# Nanobody variants against a bacterial alpha/beta fold hydrolase

The target is a bacterial alpha/beta fold hydrolase: MLAYERIGRGSPLVLIHGVGHDRSAWRPVLTELSDQRELIALDLPGHGASSPLATDRAYTVEAYADAVRGAINDLGLERPHVAGNSLGGAIALELARSGDARSATALAPIGFWSPAEIRFTMASLRSTRALNRALRPLIPALLGHPWARAVLLAQFYGRPARLSPADARAAAEAFATSTALPVTLPHTRNYRFTAEPPISVPVTIAWGTRDRLLLPRQARHAQAILPSATHVRLNGCGHVPMSDDPQKVAATLLHGSKTSP

The starting nanobody, numbered sequentially rather than by an antibody scheme: ELQLVESGGGLVQAGGSLTVSCAASGRTSGIVLSGWSRQAPGKERELVAGILAPLFIEYADTVKGRFTISRDNAKNTLYLQMNSLKPEDTAMYYCAAVVRLPSGMRLLYWGQGTQVTVSG

Predicted complex (target, then binder):
């Protein structure tokens, strides 16, 4: 069983973080969602408090989706709404494709990238992990300063000074200590989202206009591949948008997870 | 590409002082953090002092009050003044720099290190 936090009331909504993070990445939006949805924020395999995949299993998008499907079944959920950020966005889309979700909302999902963009993203993630590991003794003190958060975190956040010192420290620690991040990158770099087989449930794709990791031109590629999906522009948001504009992200998640009773 | 070269290491008696320096050359624009790490035999590399541009300086608790980091921007040189040295300060001392590219990517660079040995 994957580690999780379960809070709120209403239709179930599963929240899936990106590589190198954990379920706490969703904390900025939980209060605004919990009165309208039963939220299940998961830790992916090898992230947060979740055990790694079996040692012979490659950390592909498919393997992550299988693990999340297993958690959905273990929790007794039947085709919940799913939402994800980055890697978690691709997982959410694949769960919708396979019939395991009644809707998917993807925030800056991987898979709509060019080869040059893949190389840039992989280099950026490796550099960020190396930096966080090398500077761990001093990074918590430095991240106490709002302009230090602005300087050090701008690649991932559109408004990094809005990230609290505690959340910034947790994100940096998660990235430094993730055992899954270095083994995930080689197995996801060739992932491409395709239109076939089609997704038969509602899909929302949202992209931050200040995304400096998965550049916003990828949102246009996603529109070309999924023209029937709802496409949302998150003005001023970066790659991890939940702290940049919690209200707009929460509204996007609520709209994307509407159901007729 | 940014290159970092340390100098000034050596042997010093306990209670003594030593200054190590780190000359930066090549692509020096975009440095947002400069610092010193050390690695004692059999131990992990430990960041002991850092300067975040423009003004914030932080120290590890083990050296606070004894070590002073400074930078001469005209010479592109980072210094670590080490006072009241103890045998446990014996380590290879490495200069580190973080460069922010216009893309937002941050790159960490290391020097080759300079040995500091504290006897007594």
């Amino acid at each position: 069983m994957l580690a999780y936090e379960r809070i709120g009331r209403g239709s179930p909504l599963v929240l899936i973080h990106g590589v190198g993070h954990d379920r706490s990445a969703w904390r900025p939006v939980l209060t605004e969602l919990s009165d309208q949805r039963e939220l299940i924020a998961l830790d992916l395999p090898g992230h947060g408090a979740s055990s790694p995949l079996a040692t012979d299993r490659a950390y592909t998008v498919e393997a992550y989706a299988d693990a999340v499907r297993g958690a959905i079944n273990d929790l007794g959920l039947e085709r919940p709404h799913v939402a994800g950020n980055s890697l978690g966005g691709a997982i959410a889309l694949e769960l919708a494709r396979s019939g395991d979700a009644r809707s998917a909302t993807a925030l800056a999902p991987i898979g709509f990238w060019s080869p040059a963009e893949i190389r840039f993203t992989m280099a950026s993630l490796r550099s960020t992990r190396a930096l966080n590991r090398a500077l761990r003794p001093l990074i918590p003190a430095l991240l106490g300063h709002p302009w230090a958060r602005a300087v050090l975190l701008a690649q991932f956040y559109g408004r990094p000074a809005r990230l609290s010192p505690a959340d910034a420290r947790a994100a940096a620690e998660a990235f430094a200590t993730s055992t899954a991040l270095p083994v995930t990158l080689p197995h996801t770099r060739n992932y491409r989202f395709t239109a076939e087989p089609p997704i038969s449930v509602p899909v929302t794709i949202a992209w931050g206009t200040r995304d400096r990791l998965l550049l916003p031109r990828q949102a246009r590629h996603a529109q070309a591949i999924l023209p029937s999906a709802t496409h949302v522009r998150l003005n001023g948001c970066g790659h991890v948008p939940m702290s940049d504009d919690p209200q707009k992200v929460a509204a996007t998640l609520l709209h994307g997870s509407k159901t007729s009773p | 590409e940014l290159q970092l070269v340390e100098s000034g290491g050596g042997l010093v008696q306990a209670g003594g002082s030593l200054t190590v320096s780190c000359a930066a050359s090549g692509r020096t624009s975009g440095i947002v953090l400069s610092g010193w790490s050390r690695q004692a035999p059999g131990k992990e590399r430990e960041l002991v002092a850092g300067i975040l541009a423009p003004l914030f300086i932080e120290y590890a608790d083990t050296v606070k009050g004894r070590f002073t980091i400074s930078r001469d921007n005209a010479k592109n040189t980072l210094y670590l003044q080490m006072n009241s040295l103890k045998p446990e300060d014996t380590a290879m001392y490495y200069c580190a720099a973080v460069v922010r590219l216009p893309s937002g990517m941050r790159l960490l660079y290391w020097g080759q290190g300079t040995q500091v040995t504290v006897s007594g």

Every structure here is modelled, and every effect on binding comes from a computed interface score rather than an experiment.

1. What do Gly50→Ser in the nanobody's CDR2 and Leu108→Tyr in its CDR3 do? The pair is computed to be strongly unfavorable, so the starting sequence remains the working design. Gly50 only grazes the target's Leu138, and Leu108 lies lightly against its Ala130, Leu131 and Ala134. The mutant cannot be placed reliably on the target, so its contacts are unknown. Both substitutions add bulk and a hydroxyl near nonpolar helical residues, which may be a poor fit, but either could be responsible.

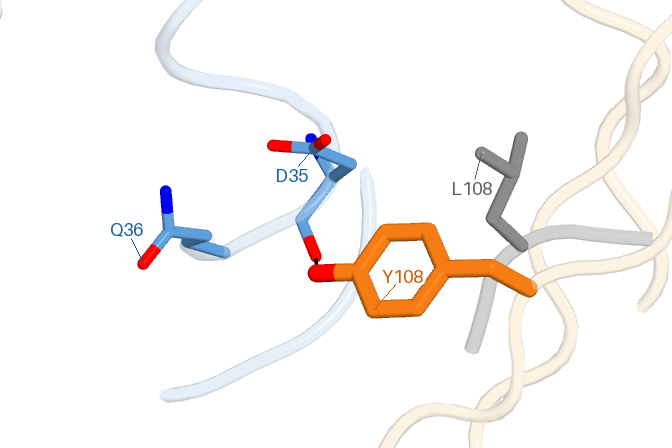
Leu108→Tyr, with the old binder laid onto the new pose, the old side chain in gray, the new one in orange and target Asp35 and Gln36 in blue. Here and below, any dashes link polar atoms that lie close in one sampled model; some don't hold up in repeat predictions, and the text doesn't count them.

2. How does Glu58→Ile in CDR2 fare alongside Ser103→Trp and Met105→His in CDR3? The modelled interface deteriorates sharply, leaving no trustworthy binding arrangement. In the working design, Glu58 rests against target Leu138, Ala141 and Leu142. Ser103 meets target Phe120, and Met105 covers that ring along with the neighboring Ala123 and Ser124. A polar imidazole might replace flexible, greasy methionine poorly, and tryptophan might crowd the same patch, though the three effects cannot be separated.

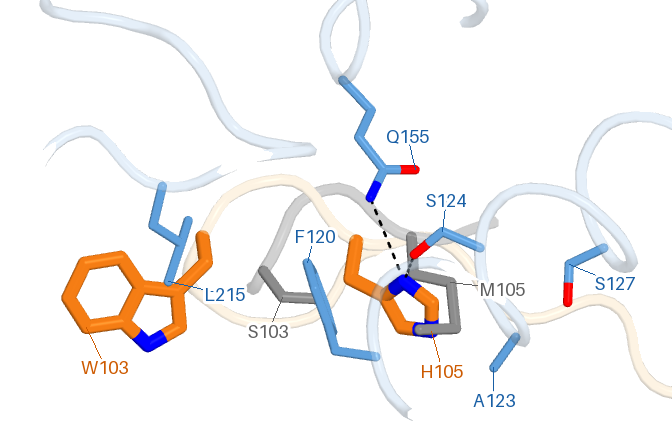
Met105→His and Ser103→Trp, shown with target residues including Phe120, Ala123 and Ser124.

3. What about Val32→Ile in CDR1, Tyr59→Leu in CDR2 and Met105→Tyr? This mutant is far inferior by the score, and its position on the target is uncertain. Before the change, Val32 sits against target Val151, Tyr59 just brushes target Leu138, and Met105 lies along the helix bearing target Phe120. The larger side chains at 32 and 105 could disturb existing packing, but there are no dependable new contacts to check this against.

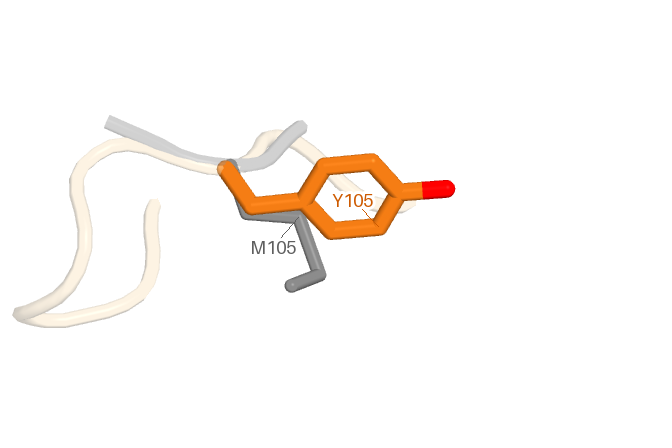
Met105→Tyr, with the old binder superimposed on the new pose.

4. What follows from pairing Thr28→Asn in CDR1 with Met105→Ala? Together they are predicted to destabilize the complex greatly, and no convincing pose emerges. Thr28 has no consistent contact with the target, whereas Met105 reaches its Phe120, Ala123 and Ser124. Cutting methionine back to a methyl group is therefore the likelier cause, although an effect of Asn28 on loop shape cannot be excluded.

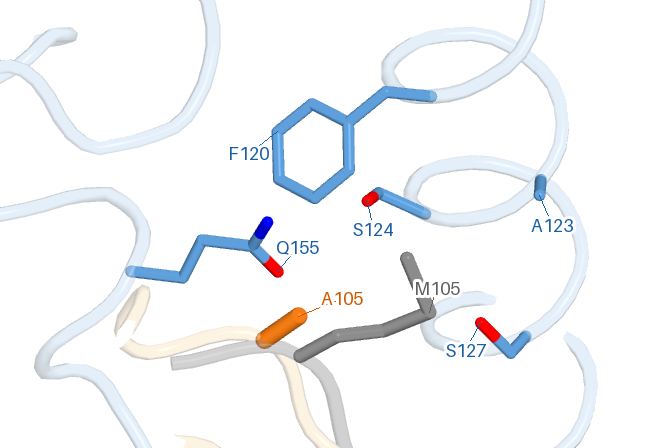
Met105→Ala beside target Phe120, Ala123, Ser124, Ser127 and Gln155.

5. How does a mutant with Glu58→Ala and, in CDR3, Arg100→Gln compare? It is about level by the score, and the working design is unchanged. Ala58 only skims target Leu138, Ala141 and Leu142, against which glutamate packs, while the binder's Phe56 gains a contact with target Ala141. Arg100 lightly touches target Val151 and Ala154, and Gln100 keeps just the faint contact with Val151. Neither charge appears essential, and the gain at Phe56 may offset the packing lost at 58.

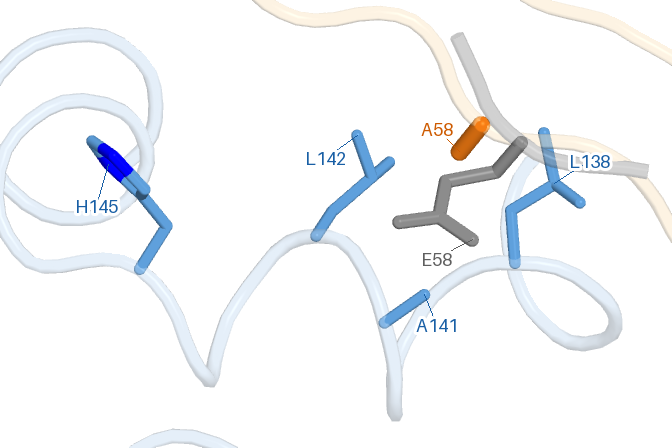
Glu58→Ala with target Leu138, Ala141, Leu142 and His145.

6. What happens with the adjacent CDR3 substitutions Met105→Lys and Arg106→Phe? They are expected to hurt binding severely. Arg106 in the working design hydrogen-bonds to target Thr128 and the backbone of target Leu152, and it also lies against target Leu131. Phenylalanine cannot form those bonds, and lysine brings a charge to methionine's largely nonpolar patch. Either might matter, but the mutant's placement is too doubtful to tell.

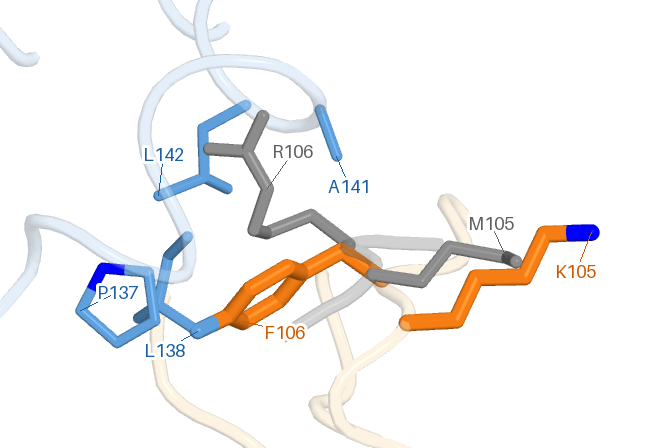
Arg106→Phe and Met105→Lys, with the old binder laid onto the new pose and target Pro137, Leu138, Ala141 and Leu142 drawn.

7. How do Glu58→Val, Arg106→Phe and the further CDR3 substitution Leu107→Ala behave together? The combination is computed to be highly unfavorable, again without a reliable pose. It alters the side chain facing target Leu138, Ala141 and Leu142, removes arginine's hydrogen-bonding group, and trims a leucine that only grazes target Ser127. Both mutants containing Phe106 fare badly, which hints that a rigid ring fits poorly there, but neither tests it alone.

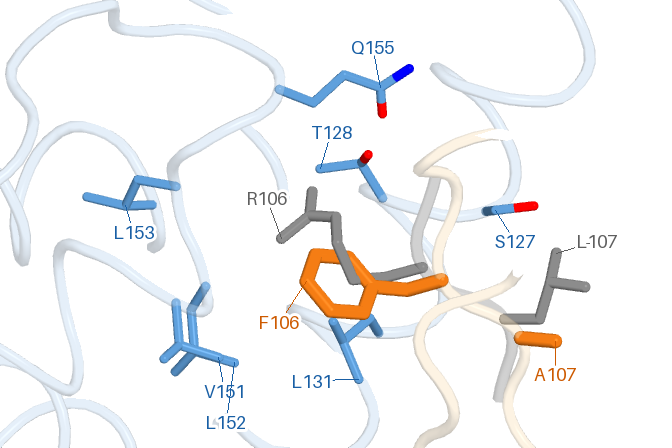
Arg106→Phe and Leu107→Ala near target residues including Ser127, Thr128, Leu131 and Leu152.

8. What is the effect of Met105→Phe with Leu107→Lys? By the score, this mutant is much inferior to the working design, and its contacts cannot be assigned with confidence. Leu107 has only a marginal contact with target Ser127 to lose, while Met105 is well seated on target Phe120, Ala123 and Ser124. Since phenylalanine is also nonpolar, shape or flexibility may matter at 105, although the new charge at 107 could also be to blame.

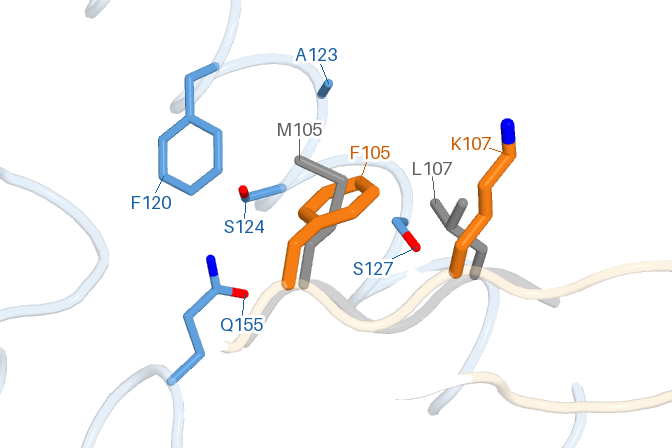
Met105→Phe and Leu107→Lys with target Phe120, Ala123, Ser124, Ser127 and Gln155.

9. What comes of Pro54→Asp in CDR2 together with Arg106→Leu? The modelled interface improves greatly, and this mutant becomes the working design. Leu106 gives up arginine's hydrogen bonds to target Thr128 and the Leu152 backbone, keeps the contact with target Leu131, and now packs against Leu152 as well. A plausible reading is that this leucine-lined site prefers an aliphatic partner, because burying a charge can cost more than its hydrogen bonds repay. Neither proline nor aspartate at 54 makes a consistent target contact here. The contacts thus point to Leu106, though replacing proline could contribute through loop shape.

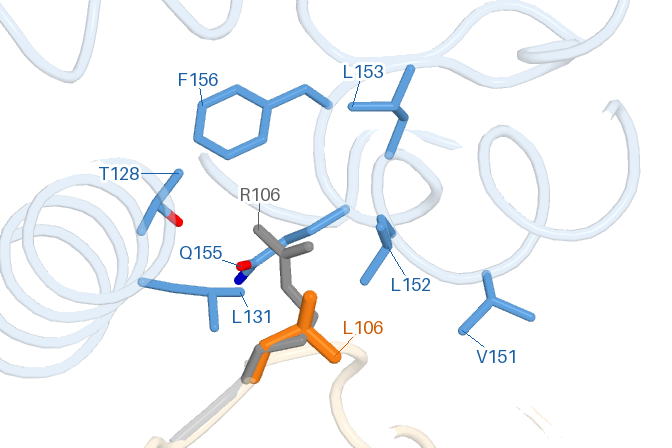
Arg106→Leu among target residues including Thr128, Leu131, Val151 and Leu152.

10. On this background, what do Leu55→Gly in CDR2 and Met105→Ala do? They are predicted to destabilize the complex, and the mutant is set aside. Ala105 loses methionine's packing on target Phe120, Ala123 and Ser124, merely brushing Ser124 and Gln155, while Gly55 loses a faint contact with target Trp147. Elsewhere, the hydrogen bond to target His145 passes from the binder's Glu58 to Asp54, and its Val32 and Leu52 gain contacts with target Trp147 and His145, respectively. Glu58 also stops packing on target Leu142, as does the binder's Leu108 on target Leu131. The missing methionine is a likely cause, though these shifts complicate the picture.

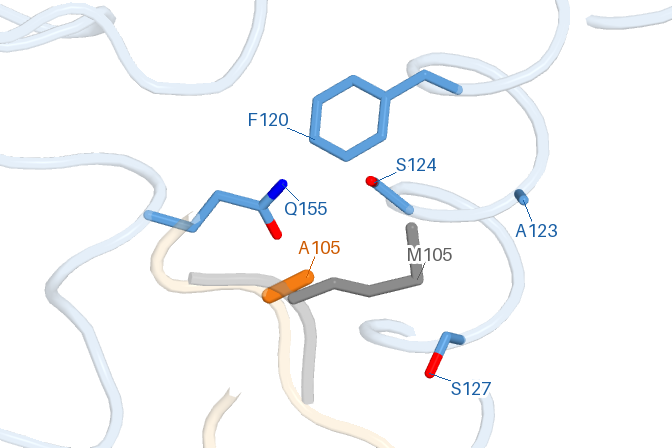
Met105→Ala, drawn with target Phe120, Ala123, Ser124, Ser127 and Gln155.

11. And if Met105→Ala is paired with Ser103→Gly? This pair is computed to be unfavorable and is not carried forward. Both positions let go of target Phe120, leaving Gly103 in slight contact with target Arg212 and Ala105 with target Gln155. Every mutant that replaces Met105 ranks below its working design, whatever accompanies the substitution. That suggests methionine's packing matters, even though it is never changed alone.

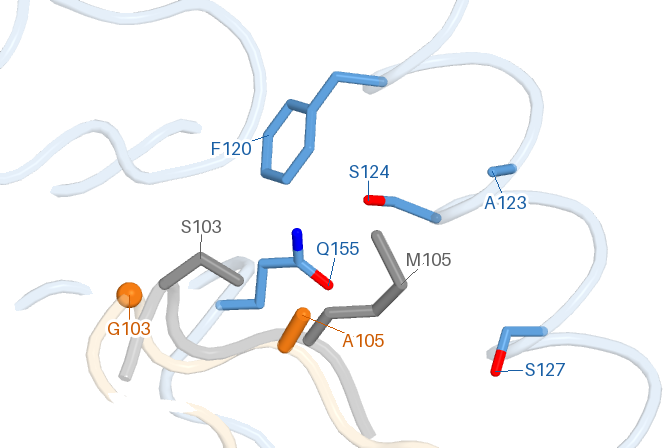
Met105→Ala and Ser103→Gly beside target residues including Phe120, Ser124 and Gln155.

12. What results from combining Leu55→Gly, Glu58→Ala and Arg100→Gln? The set is expected to help binding, and all three enter the working design. Gln100 hydrogen-bonds to the backbone of target Val151, a residue arginine only grazes. Ala58 stays against target Leu142 but gives up glutamate's packing on Ala141 and hydrogen bond to His145, and Gly55 drops the light touch on target Trp147. In the binder's framework, Glu44 gains a salt bridge with target Arg133, and Leu47 gains packing and a backbone-to-backbone hydrogen bond with target Ala134. Leu33 in CDR1 loses its packing on target Leu135. Smaller side chains may let the nanobody settle differently against the helices. The substitutions at 58 and 100 are neutral in mutant 5, so the benefit may depend on Gly55, on the Asp54 and Leu106 background, or on both.

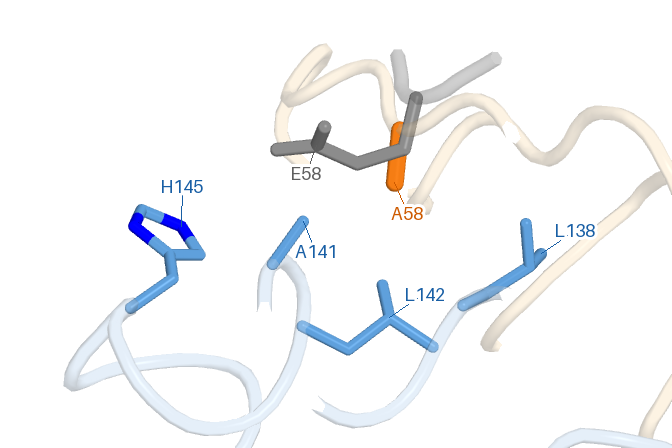
Glu58→Ala, shown near target Leu138, Ala141, Leu142 and His145.

13. Where do Ser29→Phe in CDR1, Ala53→Ser in CDR2 and Gln100→Met leave the design? Predicted binding is essentially unchanged, so the working design stays. Position 29 has no lasting target contact with either side chain, and Ser53 only skims target Trp147, on which alanine packs. Met100 exchanges the hydrogen bond to the backbone of target Val151 for packing against that residue. The exchange may be roughly even, or small gains and losses may cancel.

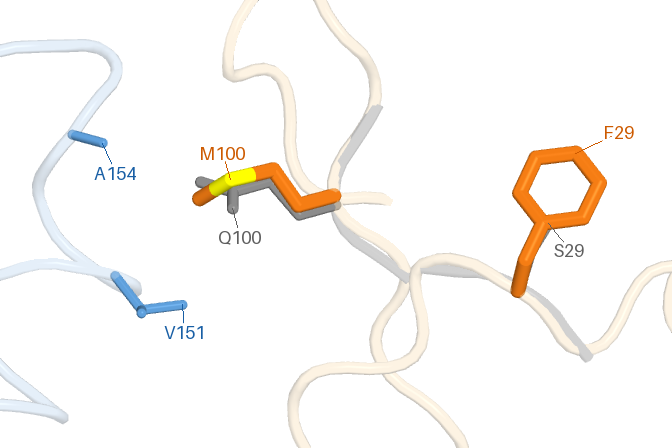
Gln100→Met and Ser29→Phe, with target Val151 and Ala154.

14. How does the design respond to Leu52→Tyr, Ala58→Lys and Tyr59→Phe, all in CDR2? The modelled interface deteriorates markedly, and none is kept. Tyr52 meets the same target residues as leucine: Leu142, Trp147 and Ala148. Lys58 packs on target Ala141 instead of Leu142, and Phe59 loses tyrosine's slight contacts with target Pro137 and Leu138. The binder also loses Leu33's packing on target Leu142, Glu44's salt bridge to target Arg133 and Leu47's backbone bond to target Ala134. Added bulk at 52 and 58 may lever the framework away, although no one substitution can be singled out.

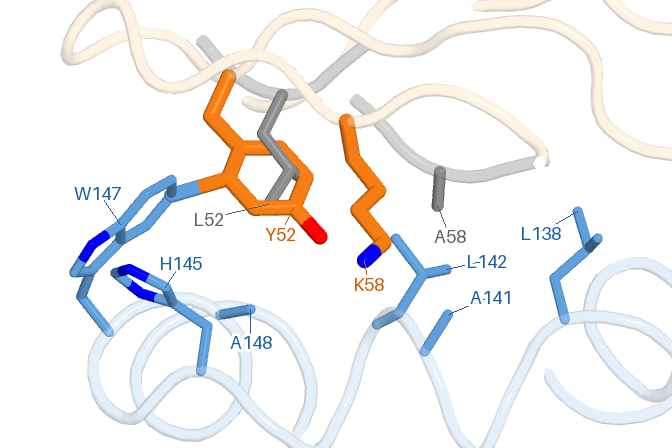
Leu52→Tyr and Ala58→Lys with target residues including Ala141, Leu142, Trp147 and Ala148.

The best design overall is mutant 12, which carries Pro54→Asp, Leu55→Gly, Glu58→Ala, Arg100→Gln and Arg106→Leu. It is far superior to the start by the score, and its interface is predicted with confidence.

Its sequence is: ELQLVESGGGLVQAGGSLTVSCAASGRTSGIVLSGWSRQAPGKERELVAGILADGFIAYADTVKGRFTISRDNAKNTLYLQMNSLKPEDTAMYYCAAVVQLPSGMLLLYWGQGTQVTVSG

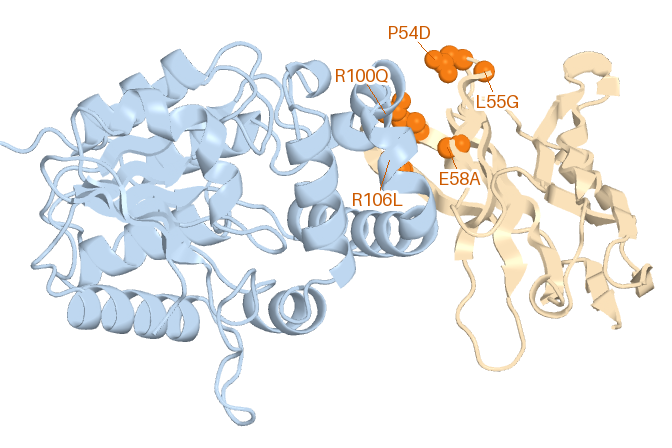
The whole final complex, with the target pale blue, the binder pale orange and the side chains that differ from the start as orange spheres.

What does this target want from a binder? The predictions favor mostly nonpolar side chains of moderate size against its hydrophobic helices. In CDR3, that means methionine at 105 on target Phe120, Ala123 and Ser124, supported by Ser103, and leucine at 106 against target Leu131 and Leu152, with Val98 and Leu108 also covering Leu131. In CDR2, Leu52, Ala53, Phe56 and a small Ala58 cover the target surface formed by Ala141, Leu142, His145, Trp147 and Ala148. CDR1 adds Val32 on target Val151 and Leu33 on target Leu142, while framework Leu47 and Trp110 meet the helix around target Ala134.

The favored design supplements this packing with polar links: Glu44 to target Arg133, Asp54 to target His145, Gln100 to the backbone of target Val151, and the backbones of Leu47 and Leu106 to target Ala134 and Ser127, respectively. Position 100 seems tolerant, with methionine serving about as well as glutamine. The predictions argue against replacing Met105, placing arginine or phenylalanine at 106, or enlarging 52 and 58 or 50 and 108 together, though each caution rests on mutants with more than one substitution.